Student: The target is a CBM11 domain-containing protein from the Cyanobacteriota/Melainabacteria group.

Target sequence: MKSADGWMKDGNPEQYEIGIDDSTVHNASPSLAIRFNSDDEPAGFAAAFQNLEARKFLDKRLRMTAFVKTEQVDGAGLWMRVDGPNEDQPLAFDNMFTRQIKNTTDWKRYEVVLDIPARATGISYGALLNGKGQVWVADFNFEEVGNDVATTVKKPRKTATRSA

Starting nanobody, numbered sequentially: QVQLVESGGGLVQAGGSLRLSCTASGRLSRIVYMAWFRQAPGKEREFLATVSWVDDSTYYMDSVKGRFTISRDKGKNTVYLQMDSLKPEDTAVYYCTAARLFIYNPDYWGQGTQVTVSS

The predicted pose of the binder on its target:
Amino acid sequence: MKSADGWMKDGNPEQYEIGIDDSTVHNASPSLAIRFNSDDEPAGFAAAFQNLEARKFLDKRLRMTAFVKTEQVDGAGLWMRVDGPNEDQPLAFDNMFTRQIKNTTDWKRYEVVLDIPARATGISYGALLNGKGQVWVADFNFEEVGNDVATTVKKPRKTATRSA
Amino acid sequence: QVQLVESGGGLVQAGGSLRLSCTASGRLSRIVYMAWFRQAPGKEREFLATVSWVDDSTYYMDSVKGRFTISRDKGKNTVYLQMDSLKPEDTAVYYCTAARLFIYNPDYWGQGTQVTVSS
């Protein structure tokens, strides 16, 4: 795999490899790949992520989509996190925890849909791999959608408003 | 940076109840989940329950669903585990955890509190 320049990494660097795989492609685009690469049992997970400016999406519903391919994974998914002025209080988050992609699957389109409160200051997004296997992700897309598209998480009990 | 301190463990007879507390000191920067794990003697650590720090949604493993309740106090950075109908099999060290991204691999672990359920 080639270096994943522009992707930030988290997880267990000794057991996982994160890179660009230009031999596994979707629509001729190279893919971001996360691969378990150890003879030992998994002791963690790996994630790759990028930041997206929140300013364009304030007070809107944001649909993120990407195509995901898996090989023998224990669990994989997309994720998105919305941050506000207070780092101790994230505004929205979905990592597909209750709908993880498992085993071996061909390229399929997956989504994460979150409301972006007016006070949002940043968005992080990416993919994760829990346990063994390999995941490929390609063609991240971000689209403002209307309320006819359901969010992929439960809304907070309190409605977010502009705050100081 | 962050320290998690559990309390409320102890000895209880089967059928009894305990309430565990966990208070975070320091800054909970970018935490999205807090959760409880346990480790019984000779066994692997086991995830039990989580509460989202974002939207208060909860999730429970089947082994404790209906008996255990996770909750939080936003004002005190505190998470609770109410444990009812306790069984000898619930004897373990209970750990509070906090995660920035993925619940099964928390960024922070407490020191643990012992719960012993006598028959």

Tutor: The structures and binding effects, however plausible, are all computed rather than measured.

Student: The first candidate combines S29→G, W53→Y and I103→R. The binder's S29 hydrogen-bonds to the target's E87 and D88, W53 grazes D88, and I103 rests against target F97. Would you agree that it should bind better?

Tutor: No, predicted binding is far worse, and no reliable pose emerges. Placing a charge against F97 may be costly, but the three mutations can't be separated.

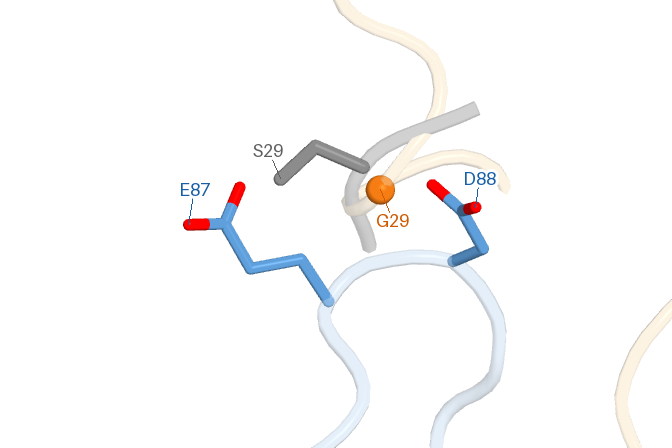
S29→G beside E87 and D88, with the old side chain gray, the new one orange and target residues blue. These views use one predicted model apiece and draw its polar contacts as dashes; a bond that most other predictions lack is treated as absent in the text.

Student: D55, in the binder's CDR2, only brushes the target's V153 to P156. What affinity change is expected from D55→T?

Tutor: A large decrease, with no dependable pose. Such faint contacts don't explain it, though the negative charge might suit the target's nearby K154 and K155.

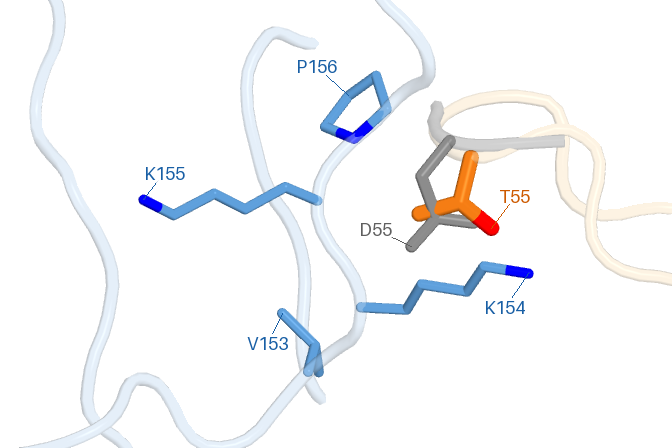
D55→T near target V153, K154, K155 and P156.

Student: R30, in CDR1, lies against the target's R81 despite their like charges, and makes a backbone hydrogen bond with target E87. Does R30→L push affinity up or down?

Tutor: Down, in the prediction. Leucine hardly reaches R81, the binder's R27 loses its salt bridge to target D88, and its V32 leaves target P90. Arginine seems to help seat the loop despite the neighboring charge.

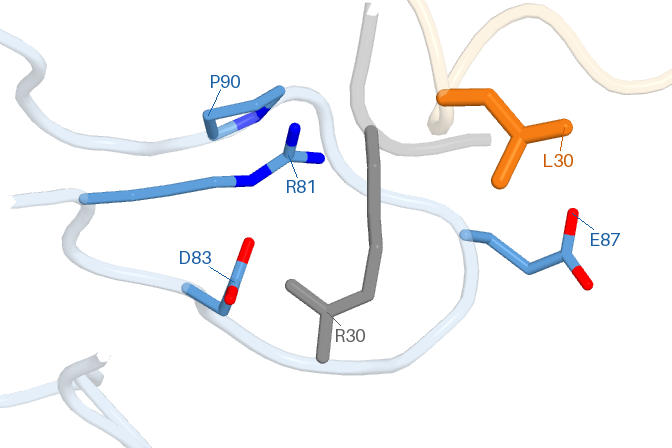
R30→L with target R81, D83, E87 and P90.

Student: In CDR3, L101 nestles among target F45, W79 and F93, while F102 meets target F45, L128 and N130. Does L101→R with F102→L improve complementarity?

Tutor: No, modelled binding falls sharply and the pose is uncertain. Burying arginine among those aromatic rings is a likely cause, although F102→L could contribute.

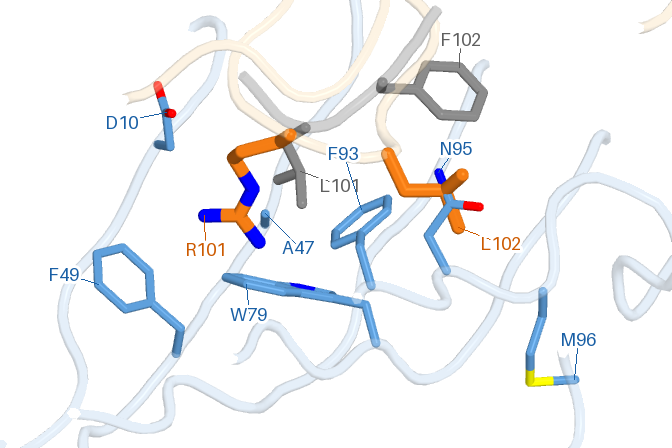
L101→R and F102→L laid onto the parent's pose, with target residues including W79, F93 and N95.

Student: Next come R30→Q, I103→L and Y104→R. R30 adjoins target R81 and E87, and the other two lean on target F97. Say whether this raises binding.

Tutor: It doesn't; predicted binding is much lower, without a trustworthy pose. Losing arginine at 30 or introducing a charge beside F97 could each be responsible.

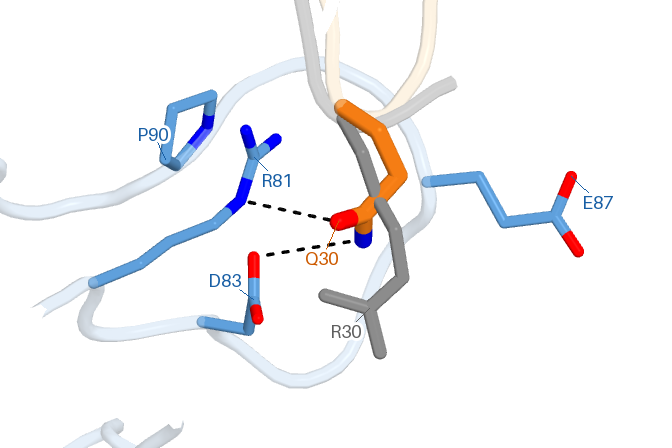
R30→Q with target R81, D83, E87 and P90.

Student: S29→F replaces the serine that hydrogen-bonds to target E87 and D88. Suppose I claim it binds better than the parent. Do you agree?

Tutor: Yes, it is predicted to bind better, and it becomes the parent. The ring lies against E87, the backbone bond to D88 survives, and the binder's R27 gains a salt bridge to E87. Covering more of this acidic loop apparently outweighs the serine's lost hydrogen bond.

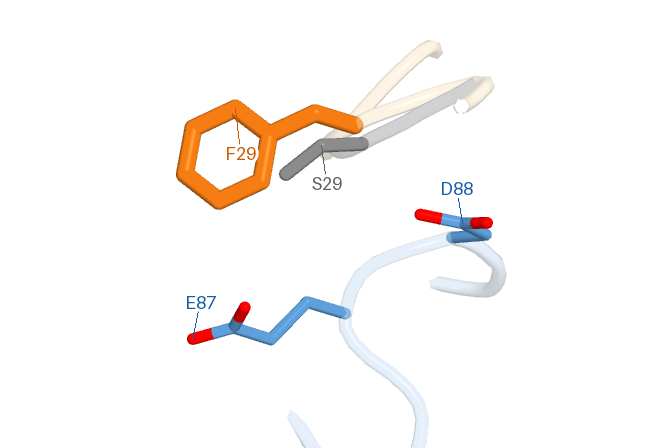
S29→F beside target E87 and D88.

Student: What change should we expect from F102→N with Y104→L? F102 touches target F45, L128 and N130, and Y104 touches target F97.

Tutor: An increase in computed affinity, so both mutations carry forward. N102 stays against F45 and hydrogen-bonds to N130, while L104 keeps the F97 contact. A polar partner may suit N130, but neither mutation is tested alone.

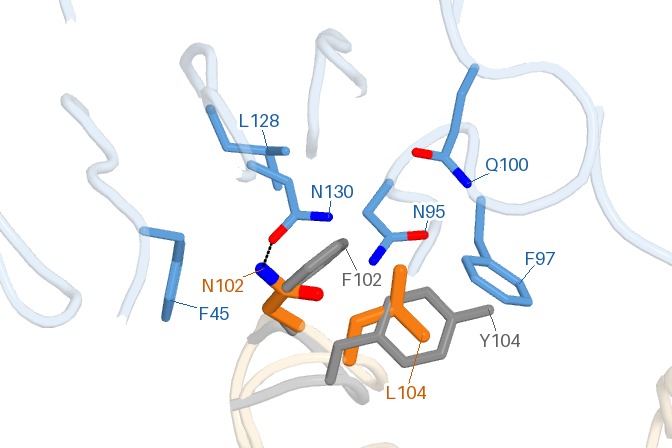
F102→N and Y104→L with target residues including F45, F97 and N130.

Student: The binder's S52 has no lasting contact with the target. In your opinion, does S52→N move affinity up or down?

Tutor: Neither, the prediction suggests, so the parent stays. Asparagine finds no steady partner either, and the small contact shifts in CDR1 seem to make little difference.

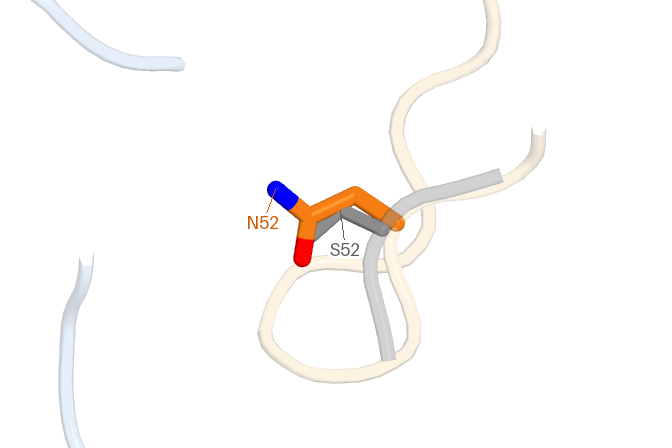
S52→N, with no target residue close enough to draw.

Student: In this parent, R30 forms a salt bridge with target D83 beside R81, and L101 touches target D10, F45, W79 and F93. Does R30→E with L101→M make a better fit?

Tutor: No, predicted binding is far worse. Methionine keeps the aromatic contacts and reaches target A47. E30 bonds to R81 through a backbone atom, but the D83 bridge disappears, as does the one from binder R27 to target D88. I suspect the charge reversal near these acids, though it isn't isolated.

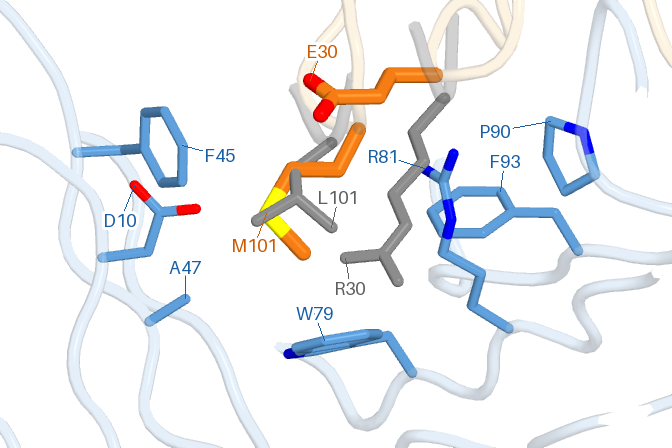
L101→M and R30→E with target residues including F45, W79, R81 and F93.

Student: The binder's L28 skims target E87 and D88, and F29 rests on E87. Tell me whether L28→S with F29→R raises binding.

Tutor: It doesn't; modelled binding drops. Both new residues only graze D88, and the binder's R27 loses its hold there. Adding a positive charge near an acidic loop seems insufficient when close contact is lost.

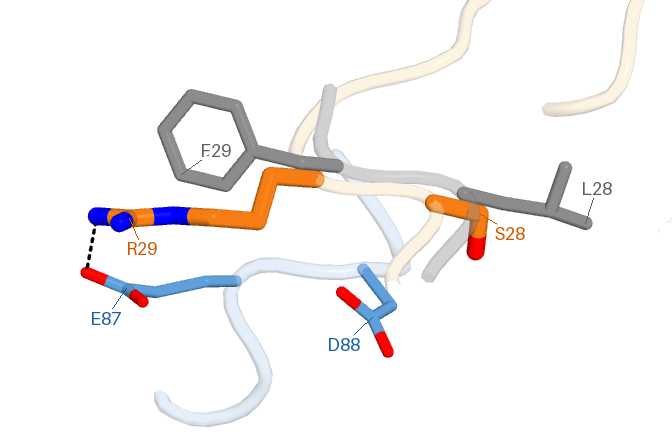
F29→R and L28→S beside target E87 and D88.

Student: N102 touches target F45 and hydrogen-bonds to target N130. My claim is that N102→W gives a better binder. Agree or disagree?

Tutor: Disagree; predicted binding is about equal, and asparagine stays. Tryptophan keeps both interactions and also reaches target N95, F97, Q100 and L128, but the binder's N105 loses its bond to N130. The site evidently has room, yet filling it brings no clear gain.

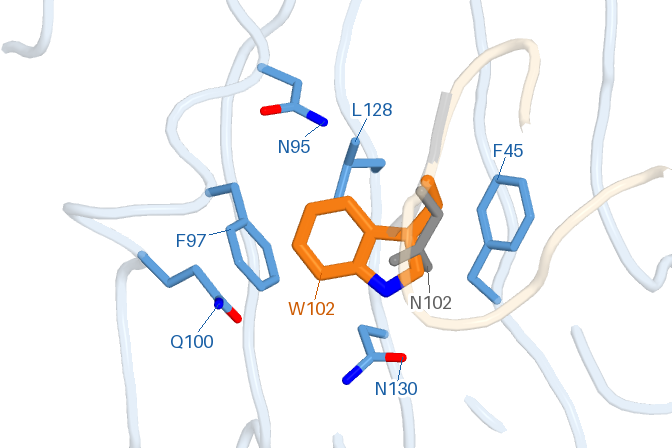
N102→W with target F45, N95, F97, Q100, L128 and N130.

Student: Now take R30→K, V54→Y and S57→D. R30 bridges to target D83, V54 contacts target P90 and A92, and S57 meets target K154. What is the expected affinity change?

Tutor: A decrease. Lysine preserves the bridge, and D57 touches K154 without forming one. Y54 shifts to target L91, A92 and F93, bonding to the F93 backbone, while binder Y33 loses its hydrogen bond to target N95. The bulkier tyrosine may disturb the fit, but the cause is unresolved.

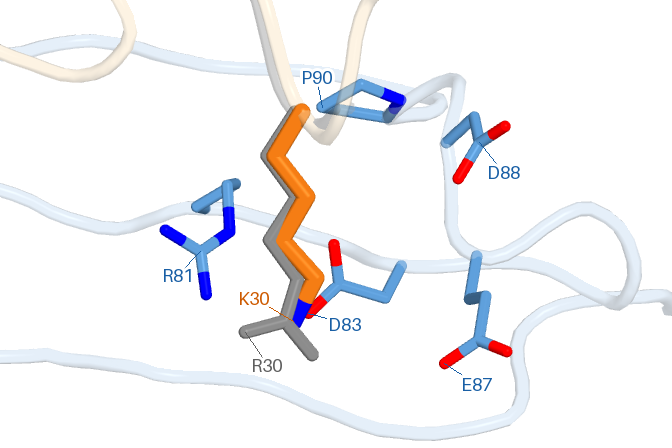
R30→K with target R81, D83, E87, D88 and P90.

Student: Which way do Y33→F, W53→L and N105→H push affinity? Y33 touches target F93 and hydrogen-bonds to N95, and W53 has no steady partner. N105 lies along target G44 and F45 and bonds to N130.

Tutor: Up, by prediction, making this the parent. F33 still touches F93 and N95 without the hydroxyl, and L53 has no steady contact. H105 stays against G44 and F45 and now bonds to the G44 backbone. In CDR1, F29 gains contact with target D88 and R30 with P90, which V32 leaves. The new bond or the resettled loop may help, but no single mutation can take the credit.

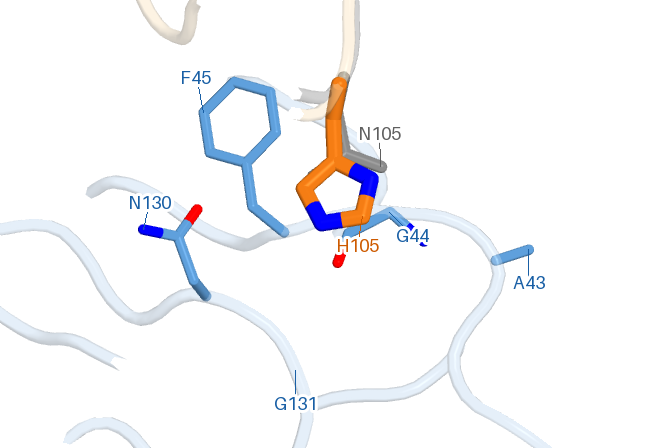
N105→H with target A43, G44, F45, N130 and G131.

Student: F29 now rests on target D88, and N102 still bonds to target N130. Does restoring the originals, F29→S and N102→F, improve complementarity?

Tutor: No, computed binding worsens. S29 bonds to the backbone of target E87, but the binder's R27 lets go of D88. F102 touches more of the target, yet loses its hydrogen bond to N130. This fits the earlier gains at these positions.

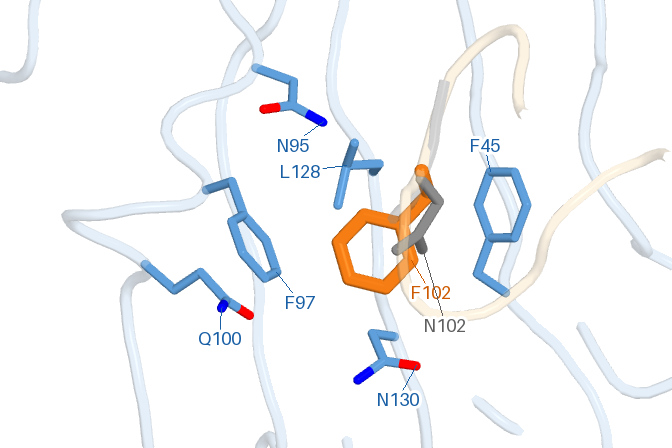
N102→F with target residues including F45, F97, L128 and N130.

Student: F33 contacts target F93 and N95, T50 brushes target F97, and Y59 covers F97 and T98. Say whether F33→L, T50→S and Y59→G together raise binding.

Tutor: They don't; they lower it in the prediction. L33 scarcely reaches F93, and S50 and G59 have no steady contacts. Shrinking all three probably leaves the target's aromatic surface poorly covered.

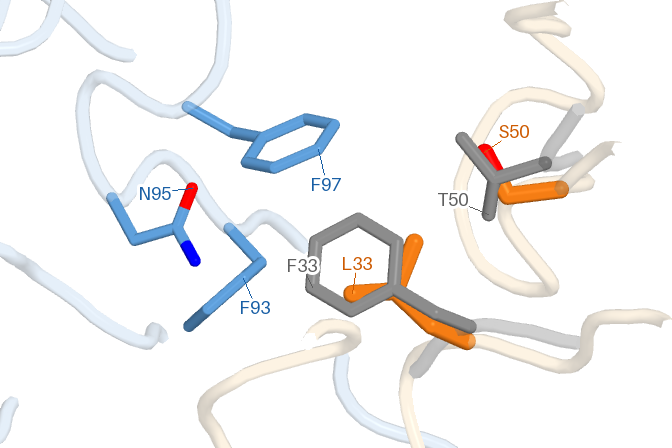
F33→L and T50→S with target F93, N95 and F97.

Student: The binder's I31 makes only glancing contact with target D88. I claim I31→L beats the parent. Do you agree?

Tutor: No, predicted binding is about the same, so isoleucine stays. Leucine merely skims target D88 and P90, and a similar side chain at the margin plausibly matters little.

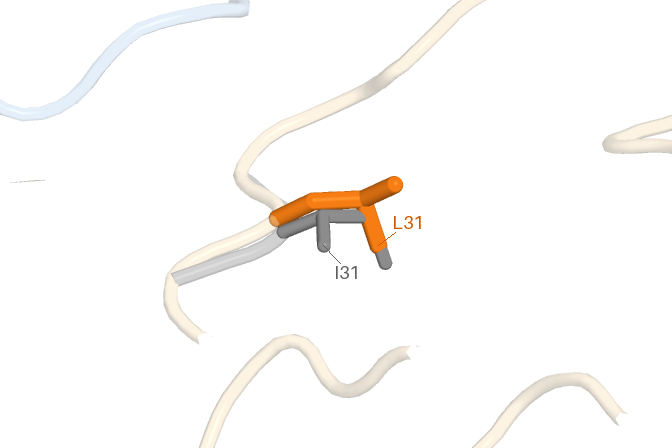
I31→L, with no target residue near enough to show.

Student: What change is expected from L28→P, R30→N and I103→L? L28 grazes target D88, R30 touches target R81 and P90 and bridges to D83, and I103 meets target F97.

Tutor: A decrease in predicted affinity. P28 settles against D88, L103 keeps F97, and N30 still touches R81 and makes backbone bonds with E87 and D88. However, the D83 bridge goes, and binder R27 and F29 both leave D88. Those losses probably outweigh the new contacts, whichever mutation causes them.

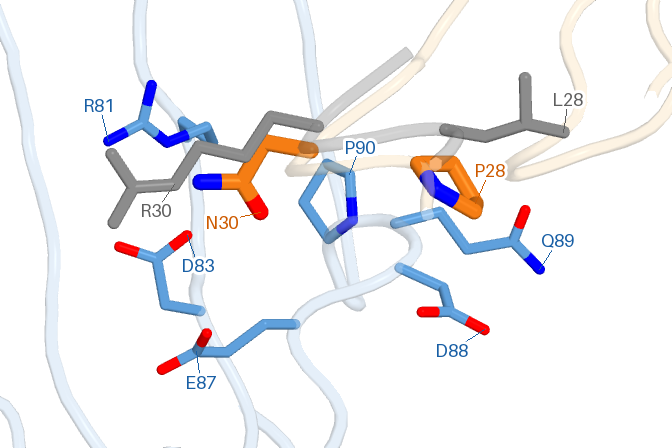
R30→N and L28→P with target residues including R81, D83, E87 and D88.

Student: Which design is best overall?

Tutor: The one carrying S29→F, Y33→F, W53→L, F102→N, Y104→L and N105→H. It is predicted to bind far better than the start, with a confidently modelled interface.

Final sequence: QVQLVESGGGLVQAGGSLRLSCTASGRLFRIVFMAWFRQAPGKEREFLATVSLVDDSTYYMDSVKGRFTISRDKGKNTVYLQMDSLKPEDTAVYYCTAARLNILHPDYWGQGTQVTVSS

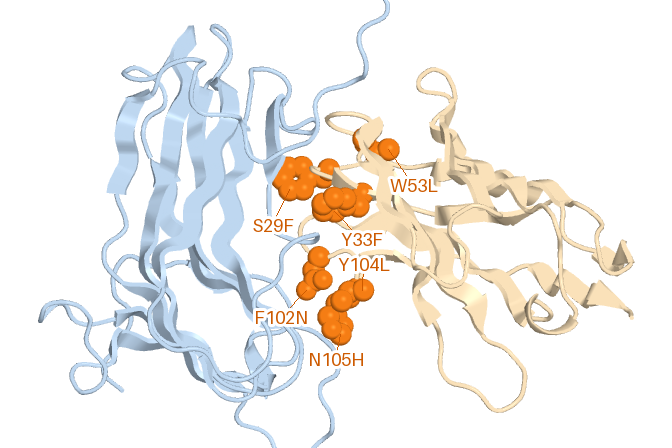
The final complex, with the target pale blue, the binder pale orange and side chains that differ from the start as orange spheres.

Student: So what does this target want from a binder?

Tutor: At the target's acidic D83, E87 and D88, the predictions favor arginines at binder positions 27 and 30, with phenylalanine at 29. Every candidate replacing R30 fares worse, though only leucine is tried alone, and losing the bridge from R27 to D88 repeatedly accompanies weaker predicted binding.

On the target's aromatic surface, they favor hydrophobic cover: L101 among F45, W79 and F93, V32 and F33 against F93, and F47, Y59, I103 and L104 around F97. Nearby, small V54 fits against target P90 and A92.

Polar partners complete the modelled interface, with R100 bridging to target D10, H105 bonding to the backbone of target G44, and a hydrogen-bonding residue at 102, asparagine or tryptophan, facing target N130.

The predictions argue for keeping D55 despite its faint contacts. With less certainty, since these mutations come in groups, they disfavor arginine at 101, 103 or 104 and trimming the aromatic side chains at 33 and 59.